# Mutational analysis of an antibody Fv against an IDEAL domain-containing protein

The target is an IDEAL domain-containing protein from Bacillaceae.

Target sequence: MNNGKSYSEMAKSYAMNKKKKDAHMKELMIDMIIHESILTYKKMKLAEQINEALDTKDRKLFTLLSTEWNEITKMFGT

Starting Fv, with heavy chain (HC) and light chain (LC) each numbered sequentially: VH: EVQLQQSGAELVRPGALVKLSCKASGFLFNLLIMHWVKQRPEQGLEWIGWIFPPLGIIIYDPRFRGKASITADTSSNTAYLQLSSLTSEDAAVYYCATDSLYLVGIPVYWGQGTTLTVSA VL: DIQMTQSPSSLFASLGGKVTITCKASQDIFNYLAWFQHKPGKGPRLLIHYASTLQPGIPSRFSGSGSGRDYSFSISNLEPEDIATYYCLQTIGRYTFGGGTKLEIK

Folding the sequences together gives this model.
Amino acid sequence: MNNGKSYSEMAKSYAMNKKKKDAHMKELMIDMIIHESILTYKKMKLAEQINEALDTKDRKLFTLLSTEWNEITKMFGT
Amino acid sequence: EVQLQQSGAELVRPGALVKLSCKASGFLFNLLIMHWVKQRPEQGLEWIGWIFPPLGIIIYDPRFRGKASITADTSSNTAYLQLSSLTSEDAAVYYCATDSLYLVGIPVYWGQGTTLTVSA
Amino acid sequence: DIQMTQSPSSLFASLGGKVTITCKASQDIFNYLAWFQHKPGKGPRLLIHYASTLQPGIPSRFSGSGSGRDYSFSISNLEPEDIATYYCLQTIGRYTFGGGTKLEIK
Repeated sequence: MNNGKSYSEMAKSYAMNKKKKDAHMKELMIDMIIHESILTYKKMKLAEQINEALDTKDRKLFTLLSTEWNEITKMFGT
Repeated sequence: EVQLQQSGAELVRPGALVKLSCKASGFLFNLLIMHWVKQRPEQGLEWIGWIFPPLGIIIYDPRFRGKASITADTSSNTAYLQLSSLTSEDAAVYYCATDSLYLVGIPVYWGQGTTLTVSA
Repeated sequence: DIQMTQSPSSLFASLGGKVTITCKASQDIFNYLAWFQHKPGKGPRLLIHYASTLQPGIPSRFSGSGSGRDYSFSISNLEPEDIATYYCLQTIGRYTFGGGTKLEIK
């Protein structure tokens, strides 16, 4: 976990503070967006797995997934 | 917790091609980024790239484009590193590593390493 | 490409002592920096992420600090098992390891 800024917030900060013509900044912003997209995808799929655990009444799996959900929510704490 | 098992040591000839494997076990493998890292004596650790199979994303360090090819087989929870046109500079220990669900992109869990030797 | 300059390349220290390793990035990396311990025959071990956040199970004698381009890593109360090579890694762009610091204890 971390931190005062998410990758999304940092990408916005770079855009505000730097000219978009800078090739290095463009690559860095793209990498940040990719990272954020992966984080969002993980959150979405974890939610789906929690629902599936409830549907199959797998209490052990549900408890495990709910713990992971709480950890991911802390990371998104913006 | 994720456990990573890498394929065994390889001895190959210059100019050849080799494919190294890294099999993951554990929870929610399809949600993990897989990294490949090269370690030569006296050169330290070098990040090669990573793959995130669910979104079809593969990212390489520019120094390894054309040398390395990273793929994955999600049905077997296995990632692969293919190295082409081998030279003595490719002789190294190669590690795979994954992130966790909440430490996205951080190589948290590591394999034991695969030693690649290139015969002179 | 973000370059990471790690200093020193090697260290000799006494048991019970303290060492400090630094990494300087070629641009601001906004605390997206991790520290790893690497021993022969094993994969690296993550010690610290986001510059200062200690991984679960890692002793509190390991610490990290810094911001912007300048980051530090310290080990206090050195023990024999701390003999290893240590690396920083920036994780904001195309990932880059520092050159490593080999720690030996005398």

All structures and binding effects described here are computational predictions, not measurements.

## 1. LC Y32K

Under LC Y32K, predicted binding to the target is better. LC Tyr32, in CDR-L1, only grazes target Asn2 and Ser6, and the lysine makes no stable contact in this candidate, so the contacts do not explain the gain. The mutation enters the parent sequence, on which the next candidate is built.

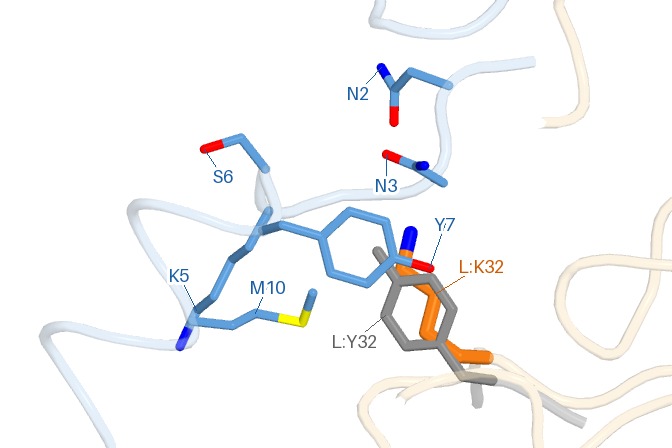
LC Y32K, with the old side chain in gray, the new one in orange, and target residues including Asn2, Lys5 and Ser6 in blue. Each close-up shows one of several predicted models, with close polar atoms joined by dashes; the text counts only contacts that most of the models share.

## 2. HC M34F and L101V

The computed result for HC M34F with L101V is a probable gain in affinity. In CDR-H3, Leu101 rests against target Glu68 and Ile72, whereas valine packs against target Lys42 and forms a backbone hydrogen bond to it. HC Phe52 also gains contact with Lys42, while HC Leu31 loses target Tyr41.

Position 34, in CDR-H1, has no stable target contact with either side chain. Closer engagement of Lys42 is a plausible cause, but neither mutation is tested alone. Both are carried forward.

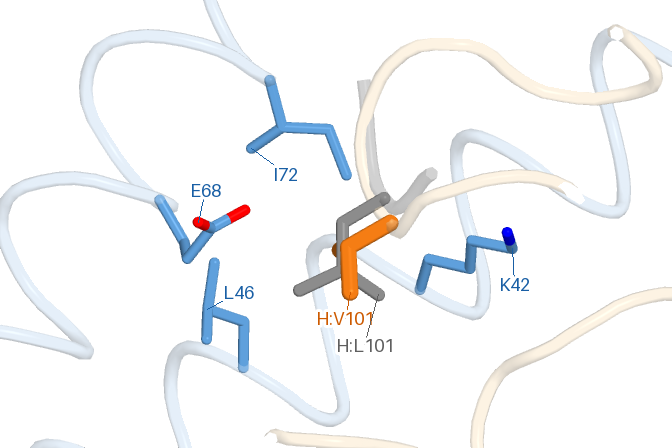
HC L101V with target Lys42, Leu46, Glu68 and Ile72.

## 3. HC P54V

Per the model, HC P54V probably lowers affinity for the target. Both side chains at this CDR-H2 position contact target Tyr41, but elsewhere HC Leu28 loses target Leu65 and LC Phe30 loses target Met10. Proline's restricted backbone may hold the loop in a shape that supports the wider fit. The parent sequence keeps it.

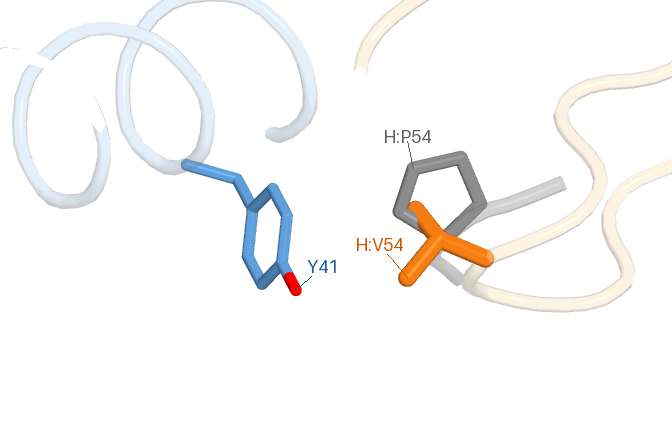
HC P54V beside target Tyr41.

## 4. HC L55F

With HC L55F, modelled binding is essentially unaffected. Leu55, in CDR-H2, contacts target Tyr41, and the larger phenylalanine also reaches target Ser37 and Ile38. Although HC Leu28 and Val101 gain contacts too, HC Ile57 loses target Ile34 and Ile38, and HC Phe52 loses target Lys42. The ring appears to redistribute packing without a net benefit, and it is not retained.

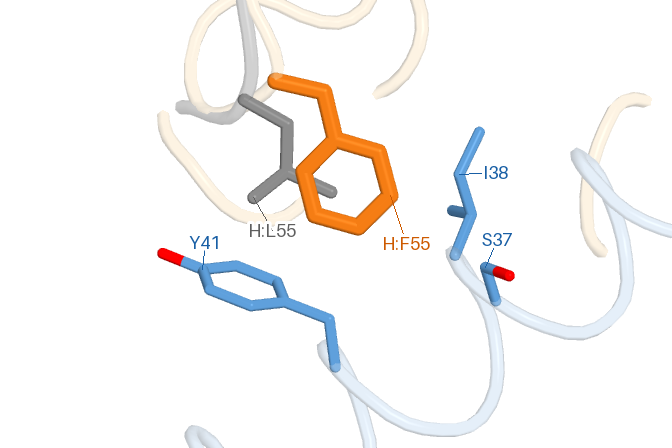
HC L55F with target Ser37, Ile38 and Tyr41.

## 5. HC L28N and L55N

The prediction for HC L28N with L55N is a large loss in affinity. In the parent sequence, CDR-H1 Leu28 lies against target Leu65 and Glu68, and CDR-H2 Leu55 against target Tyr41. The candidate cannot be placed reliably on the target, so its contacts are unknown. Polar amides may be poor substitutes for these hydrophobic side chains, though the two effects cannot be separated here. Neither mutation is kept.

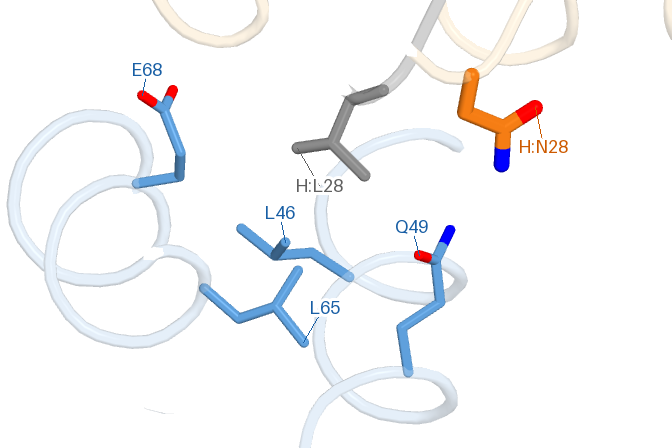
HC L28N laid onto the parent pose, with target Leu46, Gln49, Leu65 and Glu68.

## 6. HC L55G

According to the model, HC L55G probably does not alter affinity. Glycine gives up the contact with target Tyr41. HC Ile57 also loses target Ile34 and Ile38, and LC Phe30 loses target Met10, while HC Leu28 gains target Gln49.

Tolerance of both glycine and phenylalanine suggests that the side chain at HC position 55 contributes little. This makes L28N the likelier problem in candidate 5, without proving it. The parent sequence is unchanged.

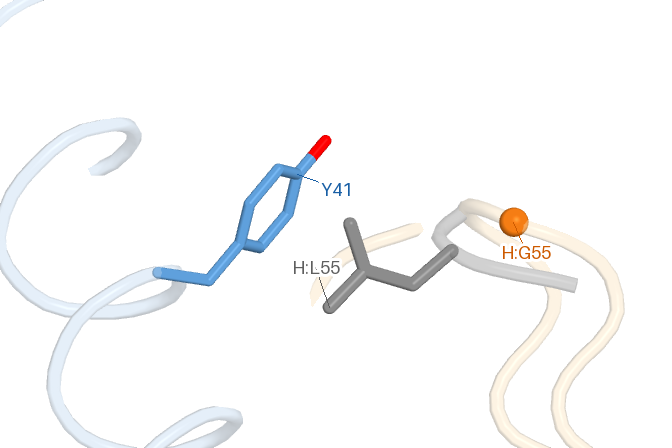
HC L55G beside target Tyr41.

## 7. HC L32D

Under HC L32D, predicted binding is worse. Leu32, in CDR-H1, only brushes target Lys42, and aspartate forms no stable contact despite the lysine's opposite charge. Neighboring contacts rearrange: HC Phe27 loses target Leu65 and Glu68, while HC Leu28 and Phe29 pick up new ones. HC Val101 also stops packing against Lys42. The leucine may therefore serve mainly to support its own loop, and it stays in the parent sequence.

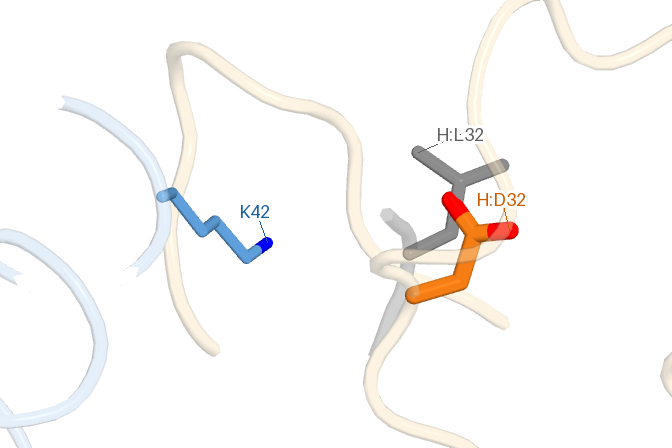
HC L32D near target Lys42.

## 8. HC F27N, D99Q and Y102V

For HC F27N, D99Q and Y102V together, the computed outcome is probably a large loss in affinity. In CDR-H1, Asn27 keeps none of the phenylalanine's packing against target Leu64, Leu65 and Glu68. In CDR-H3, neutral Gln99 loses the salt bridge to target Lys42, and Val102 trades contact with target Glu71 and Ile72 for a backbone hydrogen bond to target Lys43.

The pose shifts, and HC Leu28, Leu31 and Trp50 lose contacts as well. Removing hydrophobic packing and a charge pair together plausibly unsettles the interface, but no single mutation can be blamed. All are discarded.

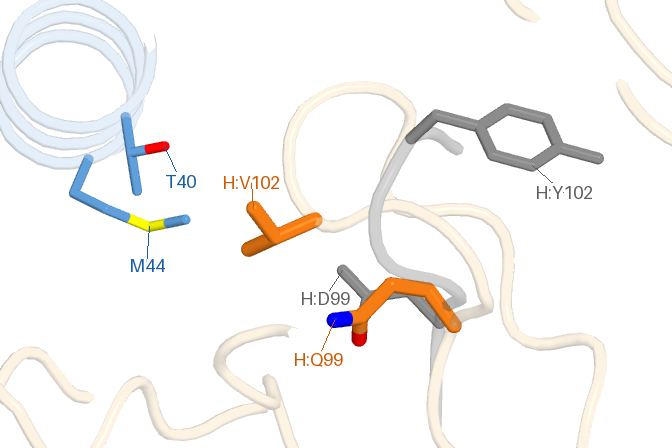
HC Y102V and D99Q, with the parent binder laid onto the new pose near target Thr40 and Met44.

## 9. HC I57V and S100T

Per the model, HC I57V with S100T probably leaves affinity unchanged. In CDR-H2, Ile57 packs against target Ile34 and Ile38, whereas the shorter valine just reaches Ile34. In CDR-H3, Thr100 preserves the hydrogen bond to target Lys42, as is reasonable for a bond made by the backbone. New contacts at HC Leu28, Leu31 and Val101 may offset the reduced packing at HC positions 57 and 104. The parent sequence stands.

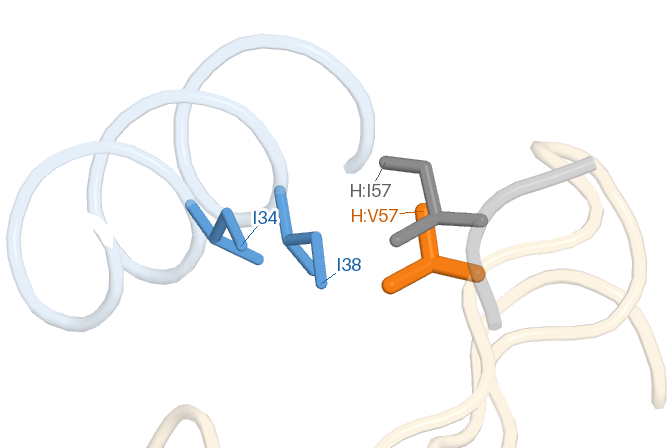
HC I57V with target Ile34 and Ile38.

## 10. HC F27M

Under HC F27M, expected binding is about the same. Phe27 contacts target Leu64, Leu65 and Glu68, while methionine retains only Leu64. A flexible hydrophobic side chain thus seems sufficient at this CDR-H1 position, even with a smaller footprint. The mutation is not adopted.

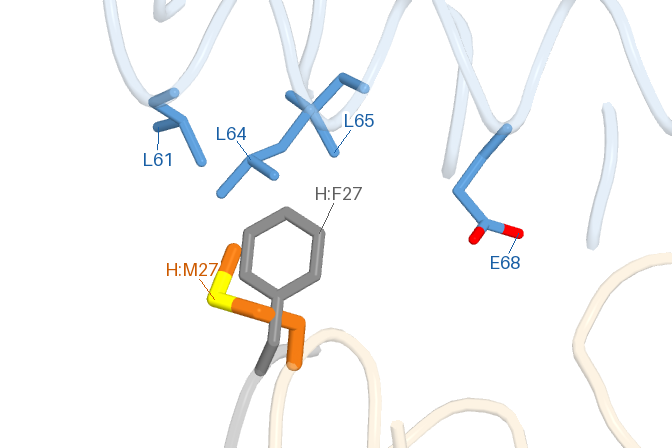
HC F27M with target Leu61, Leu64, Leu65 and Glu68.

## 11. HC Y102P

The prediction for HC Y102P is a large gain in affinity. Proline contacts target Glu71 and Ile72, just as tyrosine does, so the new interactions lie elsewhere. HC Leu28 and Val101 both reach target Leu46, and LC Lys32 now forms a hydrogen bond to the backbone of target Lys5. Proline may restrain CDR-H3 in a shape that seats both chains better, and removing the bulky phenol may also help. The mutation joins the parent sequence.

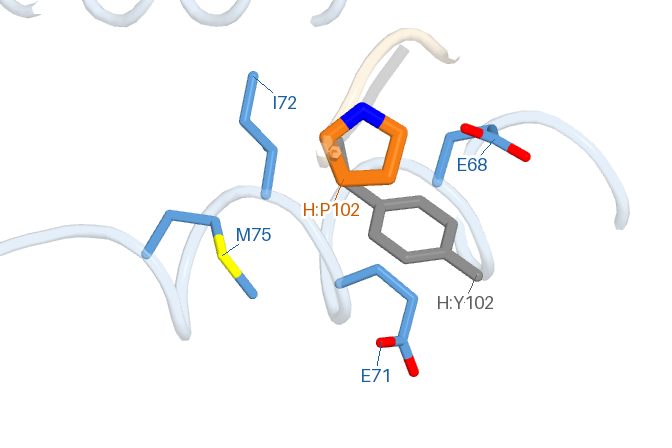
HC Y102P with target Glu68, Glu71, Ile72 and Met75.

## 12. HC L28R and F52L

In the model, HC L28R with F52L probably lowers affinity sharply. Arg28 exchanges packing against target Leu46, Leu65 and Glu68 for a hydrogen bond to target Gln49 and a salt bridge with Glu68. Its neighbor HC Phe27 loses target Leu64, Leu65 and Glu68. In CDR-H2, Leu52 keeps target Ile38 and Tyr41 but loses Lys42.

The new polar bonds apparently fail to make up for the lost packing, although either mutation could be responsible. Neither is carried forward.

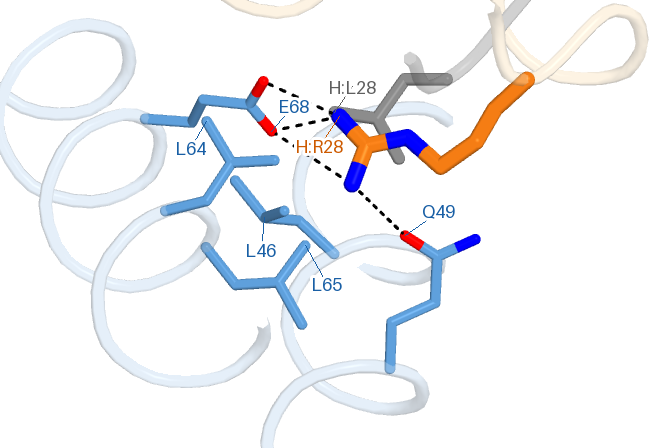
HC L28R with target Leu46, Gln49, Leu64, Leu65 and Glu68.

## 13. HC F29S, LC T91V and LC I92L

Under HC F29S with LC T91V and I92L, predicted binding is better. In CDR-L3, Leu92 keeps target Met10 and Met32 and adds target Leu28, while Val91 preserves the backbone hydrogen bond to target Tyr7. CDR-H1 position 29 has no stable target contact before or after, and HC Phe27 loses target Glu68. Leucine's branching may suit the hydrophobic patch better than isoleucine's, but its contribution is not isolated. All three mutations enter the parent sequence.

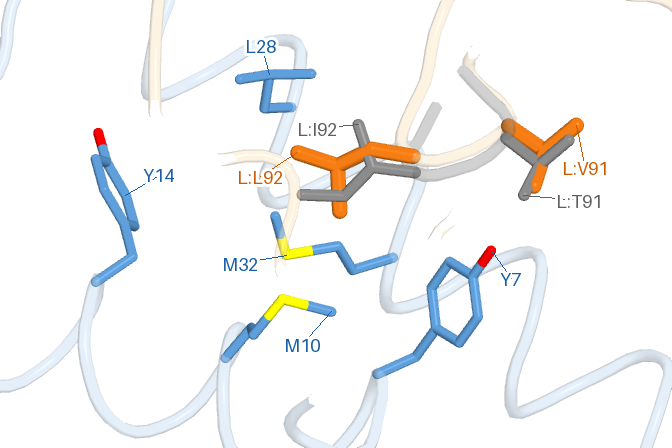
LC I92L and T91V with target Tyr7, Met10, Tyr14, Leu28 and Met32.

## 14. HC V101D

The computed result for HC V101D is probably a large loss in affinity. Val101 packs against target Lys42 and Leu46 and makes a backbone hydrogen bond to Lys42. Aspartate replaces these with a salt bridge to Lys42, and the Fv adopts a different pose. The site seems to favor nonpolar contact, perhaps because HC Asp99 already pairs with the lysine's charge in the parent sequence. Valine is retained.

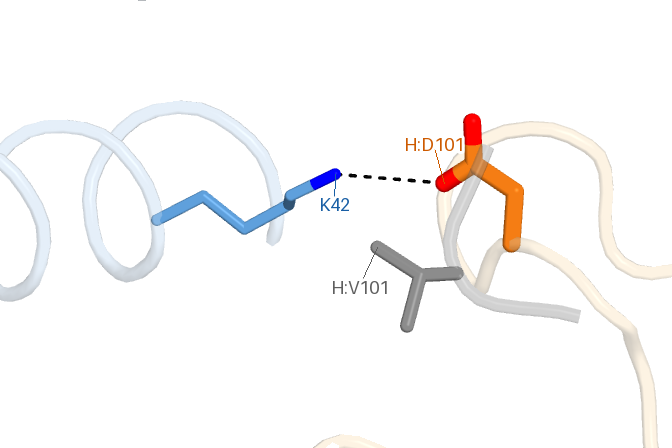
HC V101D and target Lys42, with the parent binder laid onto the new pose.

## 15. HC V101M

Per the model, HC V101M probably lowers affinity. Methionine contacts target Lys42 and Ile72 but loses target Leu46 and the backbone hydrogen bond. HC Pro102 and LC Tyr50 gain target Met75, while HC Phe27 separates from target Leu61, Leu64 and Leu65. Like the original leucine, this longer side chain reaches Ile72, possibly at the expense of the close fit that valine allows. The mutation is dropped.

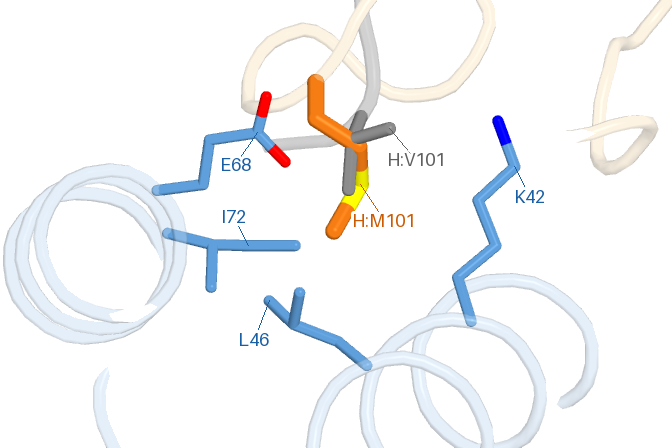
HC V101M with target Lys42, Leu46, Glu68 and Ile72.

## Final design and target preferences

Candidate 13 is the best overall, with predicted binding far better than that of the starting Fv. It carries HC F29S, M34F, L101V and Y102P, and LC Y32K, T91V and I92L.

Final sequence: VH: EVQLQQSGAELVRPGALVKLSCKASGFLSNLLIFHWVKQRPEQGLEWIGWIFPPLGIIIYDPRFRGKASITADTSSNTAYLQLSSLTSEDAAVYYCATDSVPLVGIPVYWGQGTTLTVSA VL: DIQMTQSPSSLFASLGGKVTITCKASQDIFNKLAWFQHKPGKGPRLLIHYASTLQPGIPSRFSGSGSGRDYSFSISNLEPEDIATYYCLQVLGRYTFGGGTKLEIK

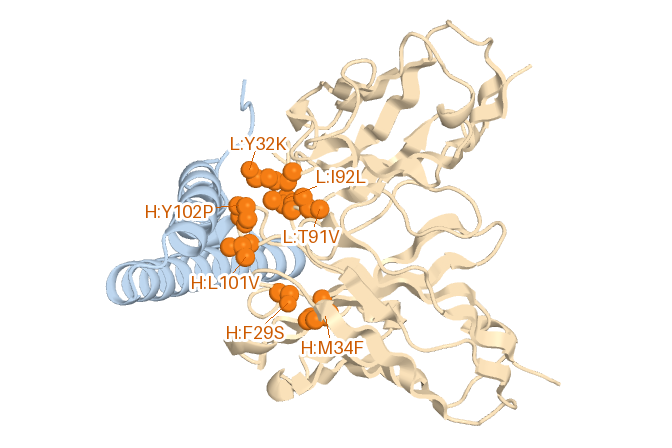
The final complex, with the target in pale blue, the binder in pale orange, and side chains that differ from the start as orange spheres.

The predictions favor a largely hydrophobic interface with a polar center at target Lys42. HC Asp99 pairs with its charge, and the backbones of HC Leu31, Ser100 and Val101 form hydrogen bonds to it. CDR-H3 does best with compact, nonpolar valine at 101 and proline at 102, the clearest single gain.

Around this center, the favored design places hydrophobic side chains at HC 27 and 28 against target Leu46, Leu61, Leu64 and Leu65. HC Trp50, Phe52 and Val104 cover the target helix from Ile34 to Lys42. On the light chain, Leu92 meets target Met10, Leu28 and Met32, Arg94 pairs with target Glu27 and Asp31, and lysine is preferred to tyrosine at 32.

HC 55 tolerates very different sizes, and conservative changes at HC 27, 57 and 100 make little predicted difference. The predictions argue against replacing HC Pro54 with valine, placing aspartate at HC 32 or 101, or lengthening the side chain at 101. Polar residues at HC 27 and 28 also look unfavorable, although they appear only alongside other mutations. Both candidates that trade hydrophobic packing for a new salt bridge are predicted to bind far more weakly.